Antibody Fv variants against a DsrE/DsrF/DrsH-like protein

The target is a DsrE/DsrF/DrsH-like family protein from Bacteroidota: MKNILAGVILAFSFFSSYSQDTNQKIIIDVTSTNFKVYQSVLLTLKIMTKSHPNTQFDVIAYGEAVPMMMKNQSVVANKILKYKNNSNVTFTACEVSMSLFNIKREQLLDGVLTVENAIDDIVKKQEKGWGYIKSGG

The starting Fv, with heavy chain (HC) and light chain (LC) each numbered sequentially: VH: QVQLVQSGAEVKKPGASVKVSCKASGYTFTDYLIHWVRQAPGQGLEWVGWIVPGDGAPFYAQKFRGRVTMTRDTSISTAYMELSRLRSDDTAVYYCARDEFSSEDVYLDYWGRGTLVTVSS VL: QAVLTQPPSVSGAPGQRVTISCTGSSSNIGGGDSVHWYQQLPGTAPKLLIYGDNERPSGVPDRFSGSKSGTSASLAITGLQAEDEADYYCQSWDRGLKQVVFGGGTQLTVL

The predicted pose of the binder on its target:
Amino acid sequence: MKNILAGVILAFSFFSSYSQDTNQKIIIDVTSTNFKVYQSVLLTLKIMTKSHPNTQFDVIAYGEAVPMMMKNQSVVANKILKYKNNSNVTFTACEVSMSLFNIKREQLLDGVLTVENAIDDIVKKQEKGWGYIKSGG
Amino acid sequence: QVQLVQSGAEVKKPGASVKVSCKASGYTFTDYLIHWVRQAPGQGLEWVGWIVPGDGAPFYAQKFRGRVTMTRDTSISTAYMELSRLRSDDTAVYYCARDEFSSEDVYLDYWGRGTLVTVSS
Amino acid sequence: QAVLTQPPSVSGAPGQRVTISCTGSSSNIGGGDSVHWYQQLPGTAPKLLIYGDNERPSGVPDRFSGSKSGTSASLAITGLQAEDEADYYCQSWDRGLKQVVFGGGTQLTVL
């Protein structure tokens, strides 16, 4: 909780400084197996989508964090699904990681997107001006 | 049972500060936001801001930025709101209220009973 | 001046149906932000009555219902009872102001 919330404070302050009437795009990078990190991501989304309503967020889970995005394993499944109709929030799983852990697309929550390689996608988005937050834990 | 128990009524002079407390029980304090809402006598509800209890991060309505400070003490599950440079039109009942932060919606499911702050010369 | 507009008062006889309107703008209700309703009995704190446009918390009778269309929302109370006499507030999120916004409140009188 403490370390997760400290990350939220930094992200919130940073976005407040940069979101003076501009549309930002933000990556939230998730590799942790710690379920409290997943809950902290949802806290970040609630706070930031309300304080910065025009900012886009892409939550990218890869490595051992892919279960965050899975129907029967995610402790935040119901919370992720509540963003299904919010066009400014996407949840994305890494196909390389899914292949490594034998995870099929139908095991992902409805509305979760995939990218071939999360690291490549993150780098490309940063080159296009996306902000970056590593969800710690 | 969820309860939000607020500190007692306060009488202040213009220019002073007031600090209102809100002690939470019956749930995990750090799993929910705490909002502050005020109501002037005979008037409607006015949002002051929220605080994230886990890390203490506040978010204030523009009207109160620069005069309000929201804090908390997680060891006693208590949130605080301090309002400085008080004016007579700050006379109101100040409520704390709870919000589940994992929901996209922002609504207040449980309310304290309110703290009357009277500002008079 | 309240961001969401409600009638100042409504009245009805026991057993009747009343509705309370809540009108916003494209920066709140019209932009897709949910509407929530609170009941405030005389001398008490507000109590959540309806959330997410039309959801009832546990313990709220089904004679209270909510709806939303366009930039407006409505609270309906059927089978009106004397204990329903209270002030009712709508609430949403305003994207422009970046804050919670309330209606001005509606005083319901049961005749």

All structures and effects here are computed rather than measured, resting on how a structure prediction model rates the interface.

What does HC p.Phe101Ser, in CDR-H3, do to the starting design?

Prediction: The variant is predicted to bind better and becomes the parent for the next trial. Phenylalanine rests against target Leu43, whereas serine hydrogen bonds to target Lys46. Nearby, HC Ser102 moves from target Lys79 to Lys82, HC Ser103 trades its bond to target Lys46 for one to the Lys79 backbone, and HC Leu33 meets target Ile47. A small polar residue may help the loop settle among these lysines.

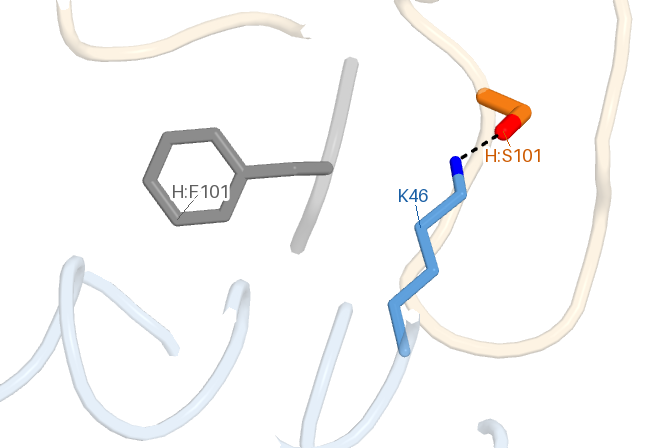
HC p.Phe101Ser beside target Lys46, with the old side chain gray, the new one orange and the target blue. Only one of the repeated predictions is pictured each time, with dashes for its possible hydrogen bonds; the description keeps to bonds found in a majority of the models.

What happens with HC p.Val106Pro, further along CDR-H3?

Prediction: It is predicted to bind far worse, so valine stays. Valine lies against Lys50 on a target helix, while the proline variant has no reliable modelled placement. The ring may distort the loop that presents this contact.

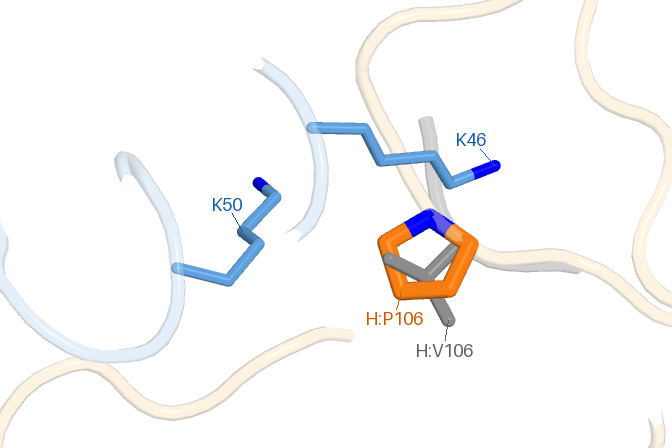
HC p.Val106Pro with target Lys46 and Lys50.

How does LC p.Asp33Glu, in CDR-L1, fare?

Prediction: Predicted binding is about the same, and the parent is kept. Either acid forms a salt bridge with target Lys50, suggesting that charge matters more than length here. HC Ser102 and HC Glu104 lose packing against target Lys82 and Asn86, respectively, at no evident cost.

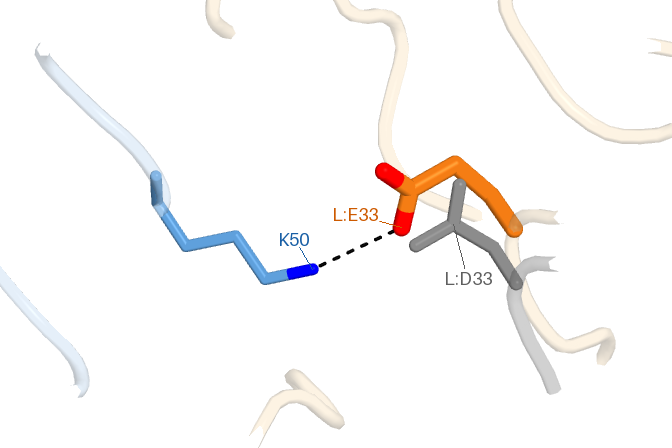
LC p.Asp33Glu with target Lys50.

What is the effect of HC p.Asp31Ile, in CDR-H1?

Prediction: The variant is predicted to bind about as well as the parent and is not carried forward. Aspartate only grazes target Gln39 and Leu43, while isoleucine packs against Gln39. The pose shifts: HC Ser103 regains target Lys46 but gives up Lys79 and Tyr83, and HC Ser102 leaves target Lys82. Gains and losses may cancel.

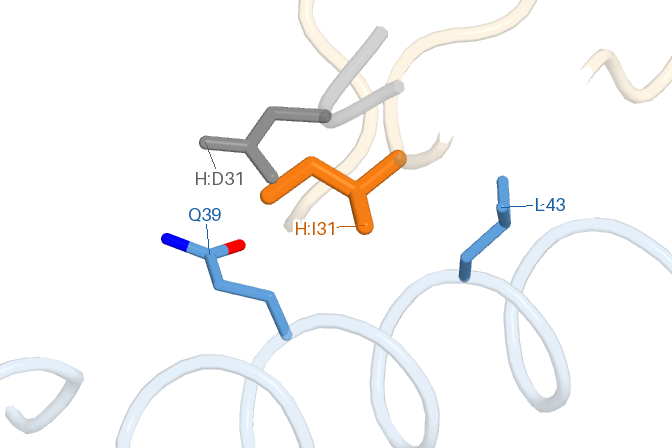
HC p.Asp31Ile with target Gln39 and Leu43.

What follows from shortening a CDR-H3 acid with HC p.Glu100Asp?

Prediction: This design is predicted to bind better and becomes the parent. Glutamate has no consistent target contact in the previous parent, whereas aspartate hydrogen bonds through its backbone to target Lys46. In the shifted pose, the HC Ser103 backbone also bonds to that lysine, leaving target Lys79 and Tyr83 to HC Glu104, while HC Ser102 loses target Lys82. The shorter side chain probably helps by changing how the loop sits.

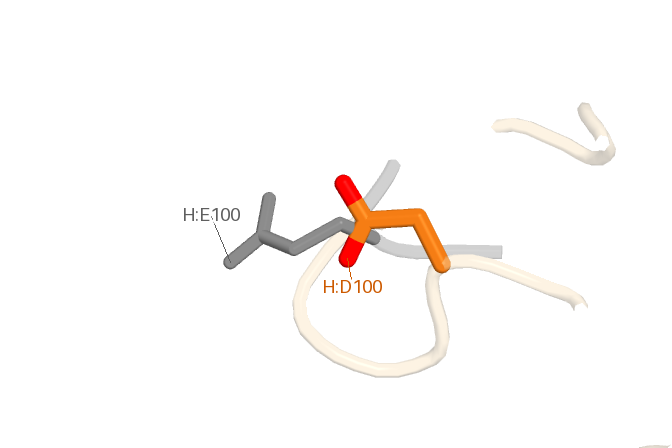
Close-up of HC p.Glu100Asp.

How does the design respond to HC p.Asp105Pro, in the same loop?

Prediction: Far worse binding is predicted, and the parent stands. The aspartate backbone hydrogen bonds to target Lys46, but with proline no dependable complex emerges. Its restricted backbone may be unable to take the shape this bond needs.

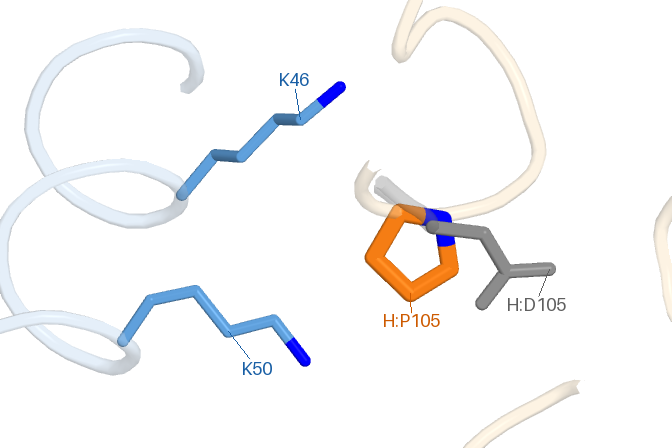
HC p.Asp105Pro with target Lys46 and Lys50.

What about HC p.Ser101Pro, another substitution at this CDR-H3 position?

Prediction: It is predicted to bind much worse, so serine remains. In this parent, serine only brushes target Leu43, Lys46 and Lys79. Proline packs against Leu43, but HC Glu104 loses its contact with target Lys79 and its hydrogen bond to Tyr83. Phenylalanine also reaches that leucine and trails serine, so the loop's arrangement seems to outweigh this hydrophobic contact.

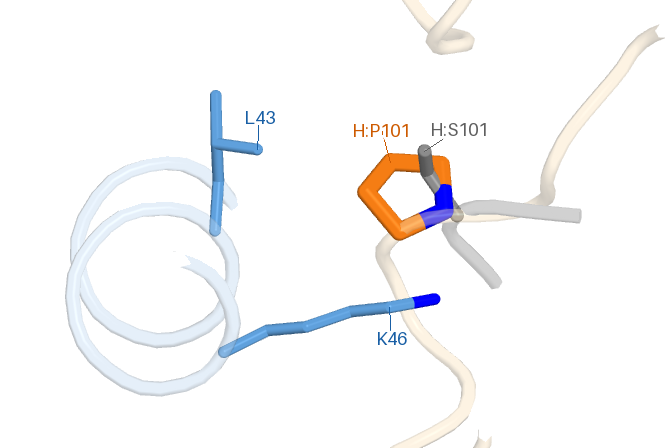
HC p.Ser101Pro with target Leu43 and Lys46.

What does trimming a CDR-H3 side chain with HC p.Val106Ala do?

Prediction: The variant is predicted to bind far worse and is set aside. It cannot be placed on the target with confidence. Alanine may be too small to supply valine's packing against target Lys50, whose long hydrocarbon stem can suit a nonpolar neighbor.

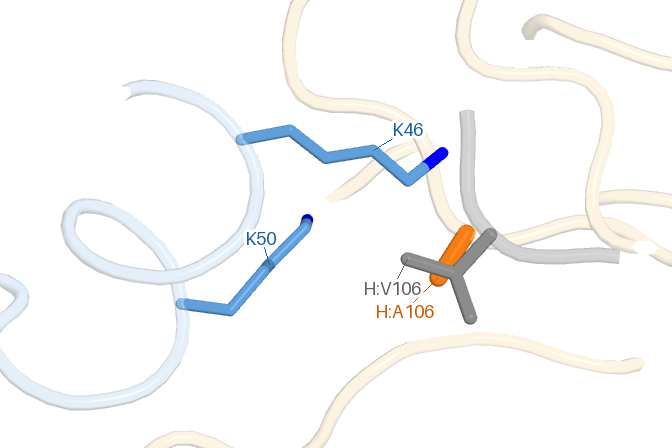
HC p.Val106Ala with target Lys46 and Lys50.

What comes of reversing a CDR-H3 charge with HC p.Glu104Arg?

Prediction: Far better binding is predicted, and this becomes the parent. Glutamate lies against target Lys79, Lys82 and Tyr83, hydrogen bonding to the tyrosine. Arginine packs along target Lys82, Tyr83 and Asn86 and hydrogen bonds to the Lys82 backbone. HC Asp100 gains a salt bridge with target Lys79, HC Trp50 meets target Lys50, and HC Ser102 meets target Leu42. Meanwhile, HC Leu33 loses target Leu43 and Ile47, and HC Phe59 loses target Ser51. Arginine's reach and hydrogen bond donors plausibly suit a backbone carbonyl near the helix end, despite the surrounding positive charge.

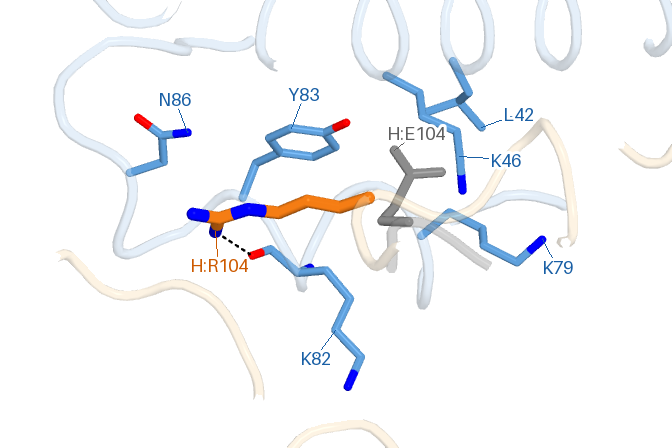
HC p.Glu104Arg with target Leu42, Lys46, Lys79, Lys82, Tyr83 and Asn86.

How does HC p.Asp105Leu, at the next position, compare?

Prediction: It is predicted to bind far worse, and aspartate is retained. The Fv takes a different pose, in which this residue's backbone bonds to target Lys128 instead of Lys46. Since leucine and proline both do poorly, the aspartate side chain may help position the loop, even though the bond comes from its backbone.

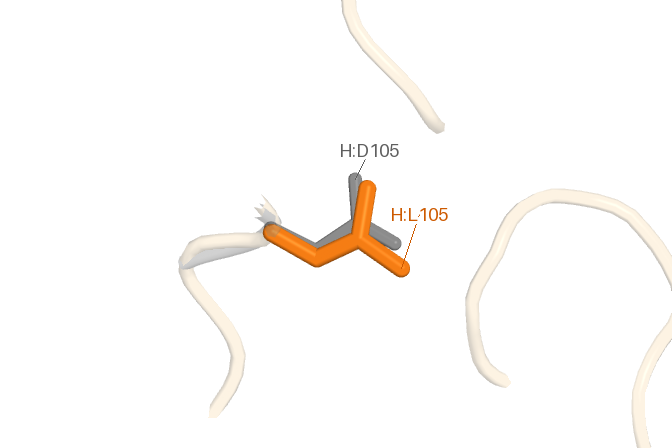
Close-up of HC p.Asp105Leu.

What happens when HC p.Asp100Trp puts an aromatic ring into CDR-H3?

Prediction: Modelled binding is much worse, leaving the parent unchanged. Aspartate provides a backbone hydrogen bond to target Lys46 and a salt bridge with Lys79, while the tryptophan variant finds no convincing pose. Lost charge and added bulk could both contribute.

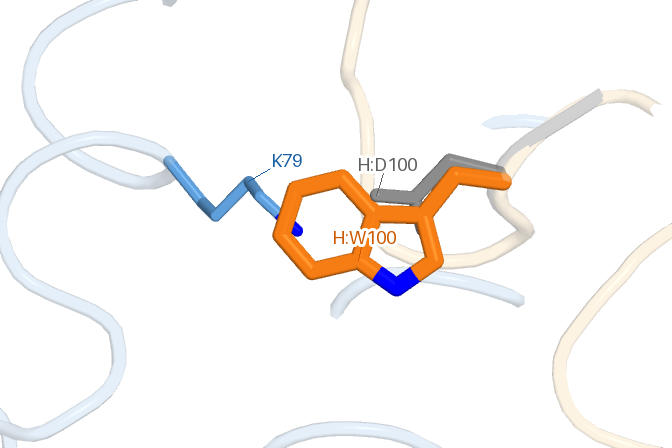
HC p.Asp100Trp with target Lys79.

What is the result of HC p.Ser103Tyr, in the middle of CDR-H3?

Prediction: The variant is predicted to bind far worse and is dropped. Tyrosine keeps serine's backbone bond to target Lys46, adds packing against Lys79 and Lys82, and hydrogen bonds to Lys82. HC Phe59 regains target Ser51, HC Ser102 shifts its packing from target Leu42 to Lys79, and LC Lys98 loses a hydrogen bond to the target Ser51 backbone. These contacts do not readily explain so large a decline.

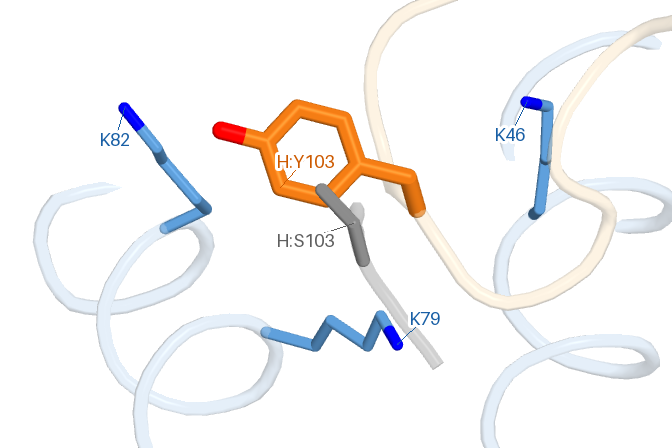
HC p.Ser103Tyr with target Lys46, Lys79 and Lys82.

How does HC p.Ser103Lys fare at the same site?

Prediction: It too is predicted to bind far worse, so serine stays. Serine's backbone engages target Lys46, but the variant's placement is uncertain. A long, positive side chain may crowd the loop and repel the target's lysines.

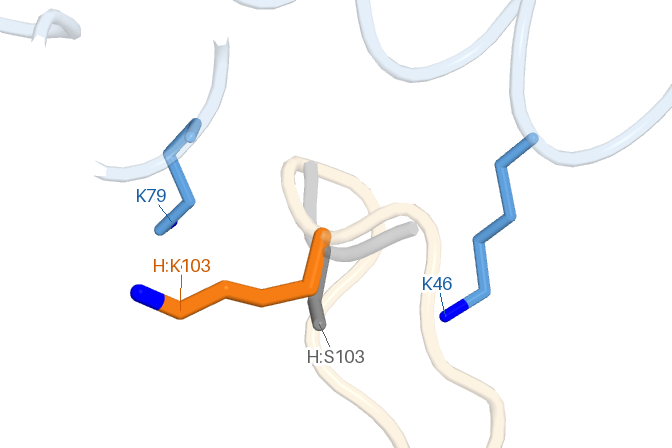
HC p.Ser103Lys with target Lys46 and Lys79.

What does enlarging a CDR-H3 side chain with HC p.Val106Trp do?

Prediction: Much worse binding is expected, and valine is kept. The parent's packing against target Lys50 gives way to a complex too uncertain to interpret. Taken with alanine and proline, this suggests a need for valine's particular size and shape.

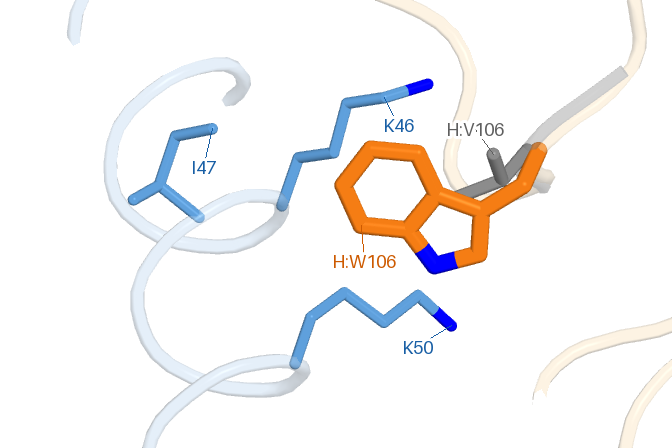
HC p.Val106Trp with target Lys46, Ile47 and Lys50.

What is the effect of HC p.Ser103Pro, in CDR-H3?

Prediction: The variant is predicted to bind far worse, and the parent holds. Serine's backbone bonds to target Lys46, whereas proline yields no trustworthy pose. Together with tyrosine and lysine, this points to a site that needs a small residue with an unconstrained backbone.

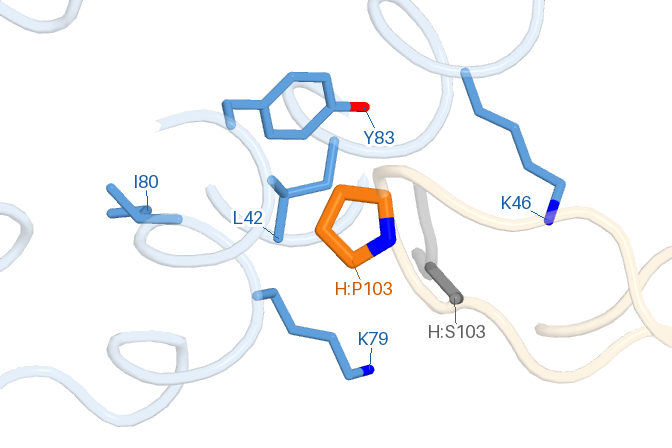
HC p.Ser103Pro with target Leu42, Lys46, Lys79, Ile80 and Tyr83.

The best design of the series carries HC p.Glu100Asp, p.Phe101Ser and p.Glu104Arg, has a confidently modelled interface, and is predicted to bind far better than the start: VH: QVQLVQSGAEVKKPGASVKVSCKASGYTFTDYLIHWVRQAPGQGLEWVGWIVPGDGAPFYAQKFRGRVTMTRDTSISTAYMELSRLRSDDTAVYYCARDDSSSRDVYLDYWGRGTLVTVSS VL: QAVLTQPPSVSGAPGQRVTISCTGSSSNIGGGDSVHWYQQLPGTAPKLLIYGDNERPSGVPDRFSGSKSGTSASLAITGLQAEDEADYYCQSWDRGLKQVVFGGGTQLTVL

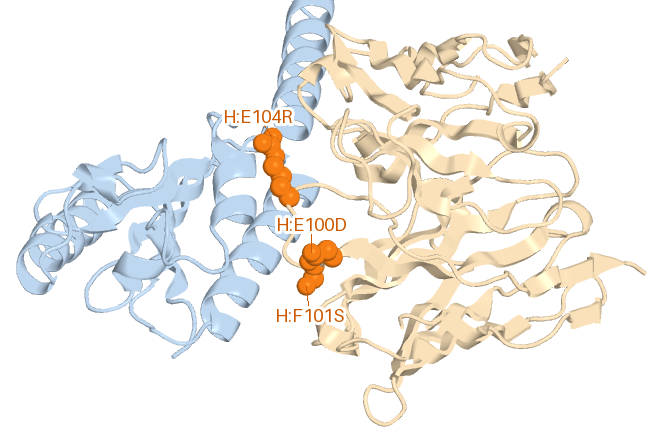
The whole final complex, with the target pale blue, the binder pale orange and side chains that differ from the start as orange spheres.

What does this target want from a binder?

The predictions favor a CDR-H3 fitted around the lysines of the target's helices. Target Lys46 is central, taking a salt bridge from HC Asp99 and hydrogen bonds with the backbones of HC Asp100, Ser103 and Asp105. Target Lys50 packs against HC Trp50, HC Val106 and LC Trp93, and pairs with an acid at LC position 33, where either length serves. HC Trp50 and Val52 cover target Ile47, and LC Glu55 pairs with target Lys82, though no trial varies these three binder residues.

Among the side chains tried, the predictions prefer aspartate at HC positions 100 and 105, small polar serine at 101 and 103, long arginine at 104 to reach target Lys82, Tyr83 and Asn86, and compact, branched valine at 106. They disfavor proline at HC positions 101, 103, 105 and 106, bulky residues at 100, 101 and 103, leucine at 105, and either shrinking or enlarging the valine. Added contacts appear to count for less than preserving the loop's fit around target Lys46.